# Substitutions in a minibinder against a HepT-like domain-containing protein

The target was a HepT-like domain-containing protein: MPHNIALLRADIEDELAKLEELARVFDTVREKLDLEPAEVSVYDRGAIGYLLHNFYSGCENMFRRIAAFFENDIGTDTWHADLLRRMKLNVEGYRPAVIDDELYRLLQDFRGFRHVFRNAYSFELDWERERLVALRFETTLNLVREQVAAFLDGLDELR

The starting minibinder was: QREFTEEEREKLYEFGLAMFLGIVAIYAALKNGNPFPGFEDAKSSVSPELFEEFKEKLEGVTNFEDFEDVMDDFQDEIFSEDNQ

Co-folded model of the target and the binder:
Amino acid sequence: MPHNIALLRADIEDELAKLEELARVFDTVREKLDLEPAEVSVYDRGAIGYLLHNFYSGCENMFRRIAAFFENDIGTDTWHADLLRRMKLNVEGYRPAVIDDELYRLLQDFRGFRHVFRNAYSFELDWERERLVALRFETTLNLVREQVAAFLDGLDELR
Amino acid sequence: QREFTEEEREKLYEFGLAMFLGIVAIYAALKNGNPFPGFEDAKSSVSPELFEEFKEKLEGVTNFEDFEDVMDDFQDEIFSEDNQ
């Protein structure tokens, strides 16, 4: 086993454990997604928005760790522009793809929510828009877990 | 990174309070095995001093980067001790 792969796996597993805690919290608020919009308080929207924000940030942290491990000789400017897109690509001579097209599209929805959240107009968050993203949380987390694990296992097999 | 208008700051303040209490409620539920608490229960789970400090910092936010920094700092404070 390459000594650096074991360290990367430990770092990624630590981030995945944090995402699993978010999944447990999501279970406590799942029923809010079924309420009529008028029954969803600003408090509910805040809590769910926080979950969505932290979910994407956690995924981004994992992807930054992978990029730093394999793309160290590439300039850091590319991290701001297309980190998520780079995770979909097989980077010749550096690493295989981390995520497939389906997961990339799902994660774009979470990234888009965070972007709208950061935009001045996003403080009047459309609950229906937030709800649609939140409905995809569990599916997206399952794919992240599965594909990141498969990526790490594939690295061990390349030895 | 553009600065917020006064209307945007007011809406951010309300949303930031909701996010903060959502964080507190999440950790209360996880730590104690309790259901997601209501708004008043979540508010009572944090010291009055921490809550007032958060509100003061939130009022000073003028752009989204500052907002994220405030939220990250107080999230760390909520997580850093077992007394929440």

All structures and effects on binding reported here were computed predictions, not laboratory measurements.

## 1. L12Q+F15I+L30E

Built from the starting design, the first reference, L12Q+F15I+L30E was predicted to be the weaker binder. In the binder's first helix, Leu12 had rested against target Phe123, Phe15 against target Gly46, Phe117 and Leu125, and Leu30 against target Arg24. Loss of nonpolar surface may have been responsible, but the variant could not be placed reliably and was discarded.

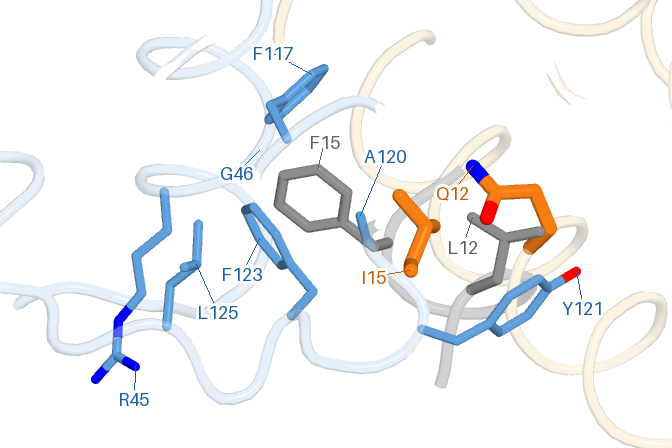
F15I and L12Q near target Phe117, Phe123 and Leu125, with old side chains gray, new ones orange and target residues blue. Here and below, any dashes link polar atoms that lie close in one sampled model; the text counts only contacts that most of the models share.

## 2. M19L+I26V

M19L+I26V was predicted to be affinity-enhancing and became the reference. In the first helix, Leu19 kept methionine's contact with target Phe117 but exchanged Gly46 and Tyr50 for Leu125. Binder position 26 moved from target Val25 to Ala47, Tyr50 and Leu51. The whole binder shifted, losing its salt bridge from Glu68 to target Arg118; the shorter side chains may have let the helix seat better.

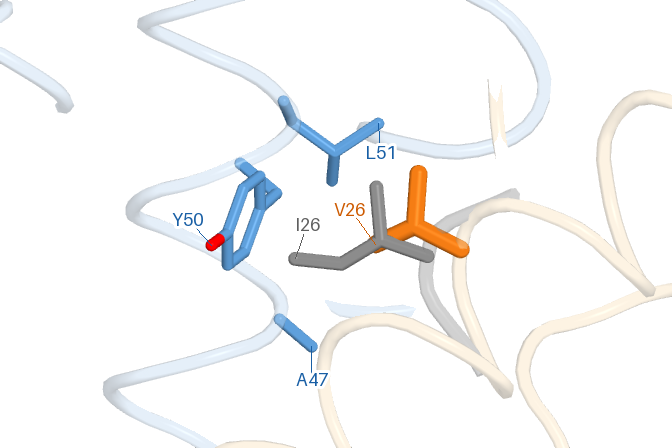
I26V beside target Ala47, Tyr50 and Leu51, with the old binder superimposed on the new pose.

## 3. L12A+N34T

In L12A+N34T, predicted recognition of the target improved, and both substitutions were kept. Shortening first-helix Leu12 removed its steady contact with target Phe123, although Ala12 regained it in later models. Binder loop residue Thr34 formed a backbone hydrogen bond to target Arg24 that asparagine had lacked, a possible source of the gain.

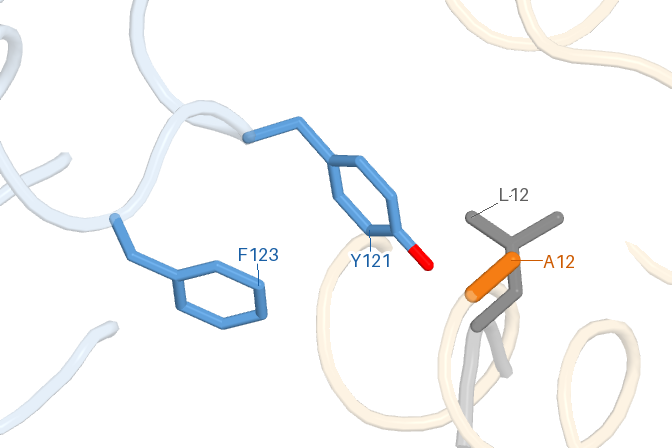
L12A near target Tyr121 and Phe123.

## 4. F39P

F39P improved predicted affinity and was carried forward. Both residues, in the binder's second helix, lay against target Tyr43, so contacts did not explain the gain. Proline may have restrained the backbone next to the preceding loop.

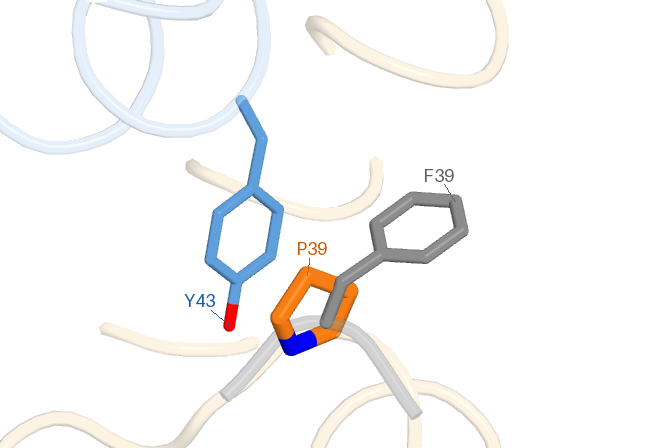
F39P beside target Tyr43.

## 5. A12N+A18Y+L21Q

The A12N+A18Y+L21Q variant was modelled as a far weaker binder than the reference and was dropped. Along the first helix, position 12 left target Phe123 and only grazed Tyr121, Tyr18 reached target Phe123 as well as Val42, and Gln21 stayed on target Tyr43. The binder shifted, and its Phe4, Phe64 and Phe67 all lost target Phe123, perhaps displaced by the bulky tyrosine.

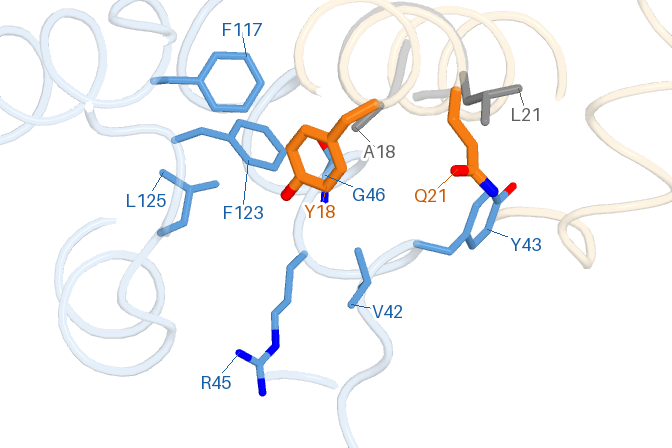
A18Y and L21Q near target Val42, Tyr43 and Phe123, with the old binder superimposed on the new pose.

## 6. G22A+G33K+F36L

G22A+G33K+F36L was computed to be affinity-enhancing and became the reference. First-helix Ala22 nestled against target Tyr43, Gly46 and Ala47, which glycine had scarcely reached. In the binder loop, Lys33 gained a salt bridge to target Glu21, while Leu36 traded target Tyr43 for Val25, retaining Val29, Ala47 and a backbone hydrogen bond to Thr28. Closer packing and charge pairing may both have contributed.

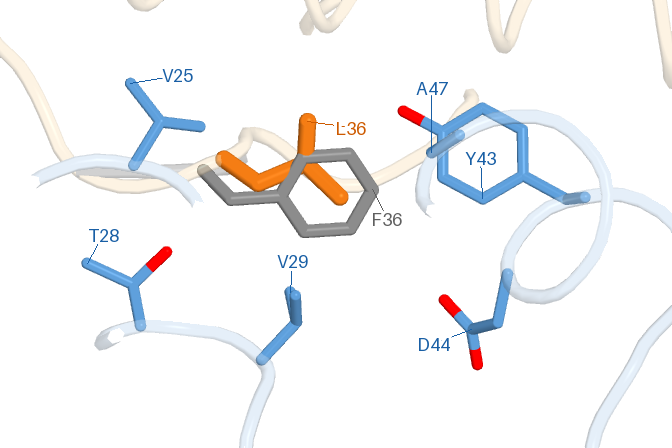
F36L among target Val25, Thr28, Val29, Tyr43 and Ala47.

## 7. L36Y+M71R+D72E

In L36Y+M71R+D72E, predicted recognition was poorer, and the reference stood. Binder Tyr36 gained target Tyr43 and a hydrogen bond to Asp44 but lost Val25, suggesting that leucine better suited this aliphatic patch. In the fourth helix, Arg71 put a charge where methionine had met target Phe117, and Glu72 lost aspartate's marginal contact with that ring.

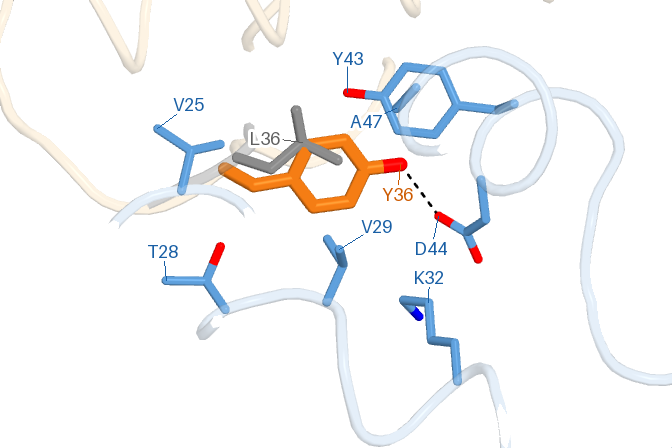
L36Y near target Val25, Tyr43 and Asp44.

## 8. F15W+G38L+M71Y

F15W+G38L+M71Y weakened predicted affinity and was not kept. Binder Trp15 retained target Val42 and Phe123 and gained Gly46, but lost Ala120 and Leu125. Loop residue Leu38 lacked glycine's backbone hydrogen bond to target Tyr43, and binder Tyr71 lost target Phe117. Any of these losses could have mattered.

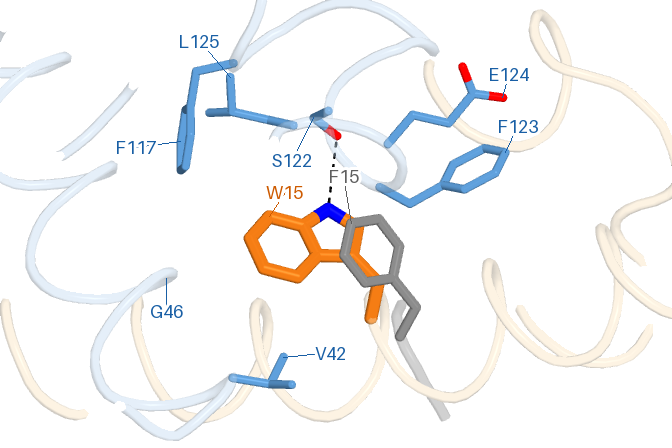
F15W near target Val42, Gly46, Phe123 and Leu125.

## 9. A25V+G38P+E68D

Built from the reference, A25V+G38P+E68D was predicted to bind far more weakly and was discarded. First-helix Val25 only brushed target Tyr43, where alanine had sat closely. Binder Pro38, rigid and lacking an amide hydrogen, lost the backbone bond to that tyrosine. Binder Pro35 and Leu36 lost their hold on target Thr28, suggesting a distorted loop, while binder position 68 remained peripheral.

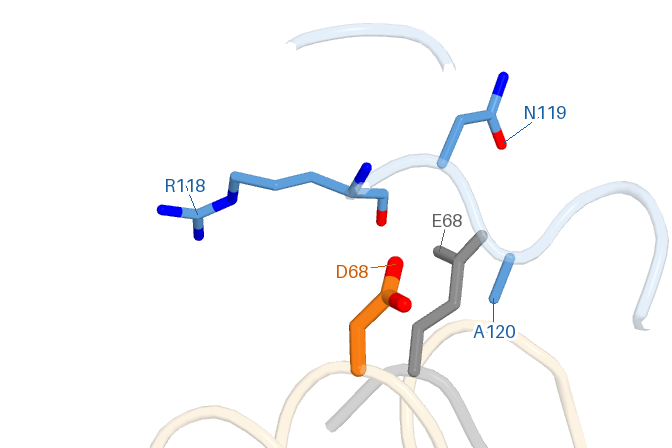
E68D near target Arg118, Asn119 and Ala120.

## 10. E68Q

E68Q was predicted to be roughly affinity-neutral, leaving the reference unchanged. Fourth-helix Gln68 settled against target Arg118, which glutamate had only skimmed, and binder Phe64 gained target Asn119. The added contacts brought no evident benefit.

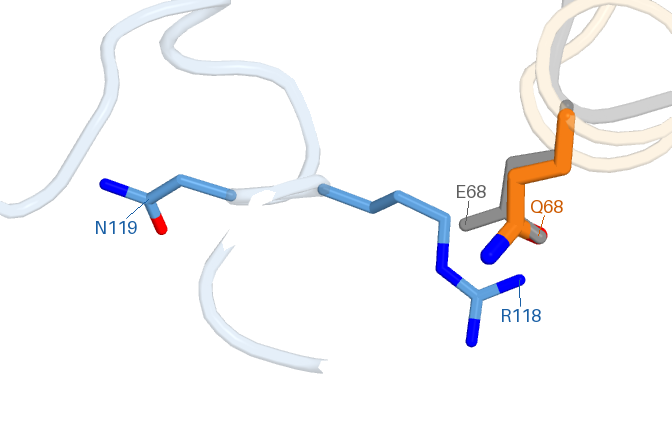
E68Q beside target Arg118 and Asn119.

## 11. A28K+Q75E+D82I

In A28K+Q75E+D82I, modelled recognition improved, giving a new reference. In the fourth helix, Gln75 had lain against target Tyr50 and Phe117; Glu75 kept only Tyr50 but added a hydrogen bond, plausibly because carboxylate is a good acceptor for the phenolic hydroxyl. Binder positions 28 and 82 made no lasting target contact before or after, though indirect contributions could not be excluded.

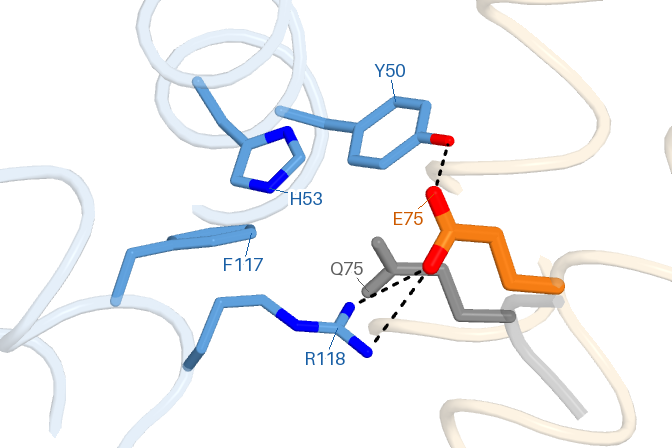
Q75E near target Tyr50 and Phe117.

## 12. F4L+Y27Q+E68Q

F4L+Y27Q+E68Q improved predicted affinity, and all three were retained. Near the binder's amino terminus, Leu4 engaged target Phe123 more fully than phenylalanine had. First-helix Gln27 preserved a hydrogen bond to target Tyr50 without tyrosine's packing, and binder Gln68 bonded to the backbone of target Arg118. Since E68Q alone had been neutral, the gain probably involved the other substitutions or the changed background.

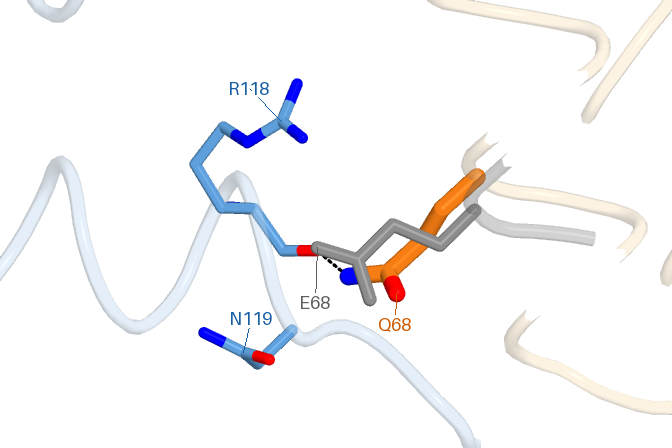
E68Q with target Arg118 and Asn119.

## 13. L19M+G38T+P39Y

The L19M+G38T+P39Y variant was predicted to bind about as well as the reference and was not adopted. Binder Met19, like leucine, met target Gly46 and Phe117. Binder Thr38 kept the backbone hydrogen bond to target Tyr43, and binder Tyr39 kept the packing against it, consistent with the similar outcome.

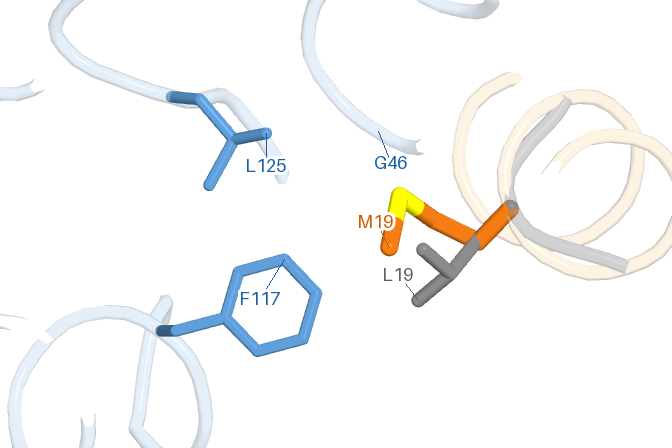
L19M near target Gly46, Phe117 and Leu125.

## 14. A18R+L19K+L21H

A18R+L19K+L21H was computed to be affinity-reducing and was set aside. Binder Arg18 stayed on target Val42, and binder Lys19 lost target Gly46 but hydrogen-bonded to the backbone of Phe117 and Arg118. Binder His21 hardly reached target Tyr43, leucine's former partner. The new bonds apparently did not repay the lost packing and the cost of placing charges against a nonpolar surface.

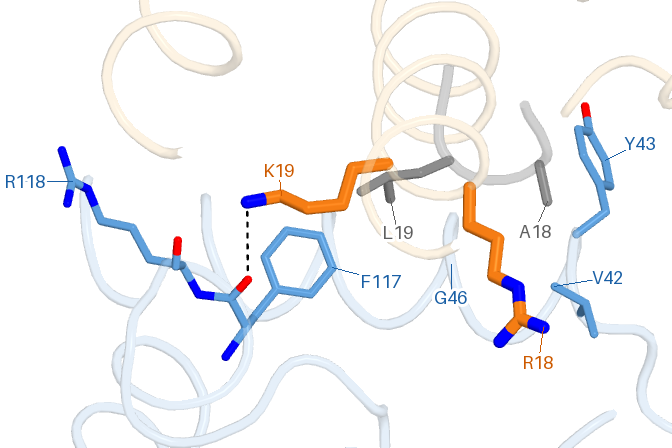
L19K and A18R near target Val42, Phe117 and Arg118.

## 15. F15P+E75L

In F15P+E75L, predicted recognition was far poorer, and the reference stood. Binder Phe15 had spanned target Val42, Ala120, Phe123, Glu124 and Leu125; proline retained only Phe123 and may also have disrupted the helix. Binder Leu75 lost both the hydrogen bond and the packing with target Tyr50, so the damage could not be assigned to either substitution alone.

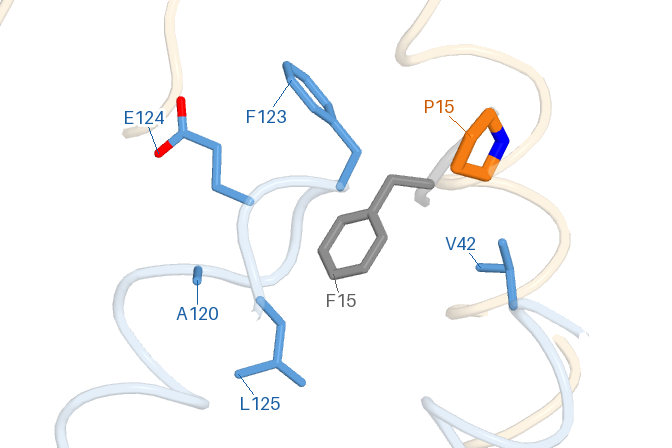
F15P near target Val42, Ala120, Phe123, Glu124 and Leu125.

## 16. A22I+P35A+L36Y

A22I+P35A+L36Y weakened predicted affinity and was dropped. Binder Ile22 and Ala35 kept their predecessors' partners, but Tyr36 again lost target Val25. Binder Phe15 also lost target Val42, Ala120 and Glu124, possibly because the larger residue at position 22 propped the helix away.

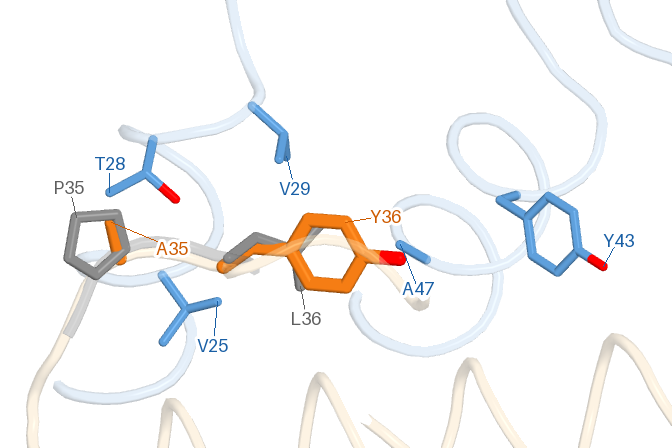
L36Y and P35A near target Val25, Thr28 and Val29.

## 17. P37L+G38T

Built from the reference, P37L+G38T was predicted to bind neither appreciably more nor less strongly and was not kept. Binder Leu37 preserved proline's backbone hydrogen bond to target Tyr43. However, binder Thr38 lost glycine's bond to that residue, and Leu36 lost its bond to target Thr28. The contacts did not explain why these losses were tolerated.

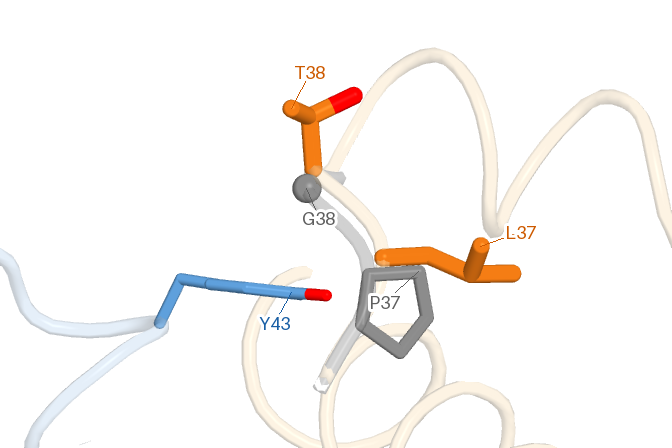
P37L and G38T beside target Tyr43.

## 18. A22L+Q27W

A22L+Q27W was predicted to be strongly affinity-reducing and was rejected. Both larger side chains added packing against target Tyr50, and binder Trp27 kept the hydrogen bond to it. Yet binder Phe15, Ala18 and Leu19 lost target Glu124, Val42 and Gly46, respectively. As in round 16, added bulk seemed to unseat the first helix.

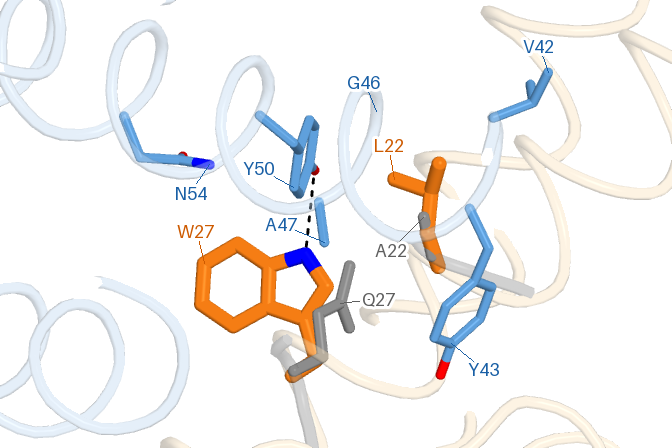
A22L and Q27W near target Tyr43, Gly46, Ala47 and Tyr50.

## The final design and the target's preferences

The best design came from round 12 and was predicted to bind far better than the starting one. It carried F4L+L12A+M19L+G22A+I26V+Y27Q+A28K+G33K+N34T+F36L+F39P+E68Q+Q75E+D82I.

Its sequence was: QRELTEEEREKAYEFGLALFLAIVAVQKALKNKTPLPGPEDAKSSVSPELFEEFKEKLEGVTNFEDFQDVMDDFEDEIFSEINQ

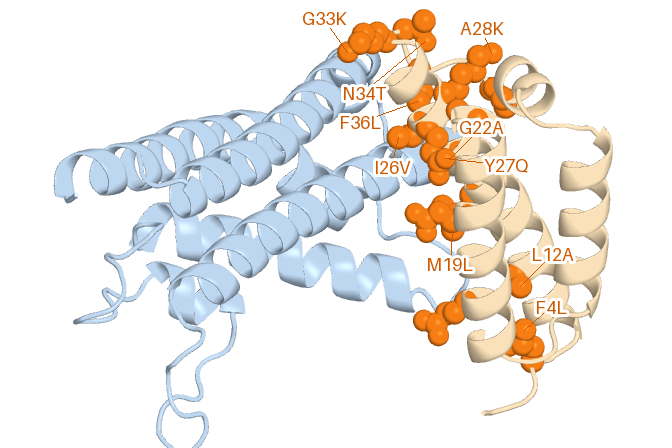
The final complex, with the target pale blue, the binder pale orange and side chains differing from the start as orange spheres.

Overall, the predictions favored a nonpolar face on the binder's first helix: phenylalanine at 15 against the patch around target Phe123, leucine or methionine at 19 against target Phe117, and leucine at 21 and 30. Small side chains suited the closest approach, with alanine at binder positions 18, 22 and 25 facing target Val42, Tyr43, Gly46 and Ala47, and valine at 26 facing target Tyr50 and Leu51.

In the binder loop, they favored lysine at 33 opposite target Glu21, leucine at 36 against target Val25, and a backbone able to bond to target Tyr43, followed by proline at 39, where tyrosine was also tolerated. Binder Gln27 and Glu75 supplied polar partners for target Tyr50.

Because most substitutions were tested together, these preferences remained inferences. The predictions disfavored variants with bulk at binder positions 18 or 22, charge at 18 and 19, tyrosine at 36, proline at 38, or any tested replacement of Phe15.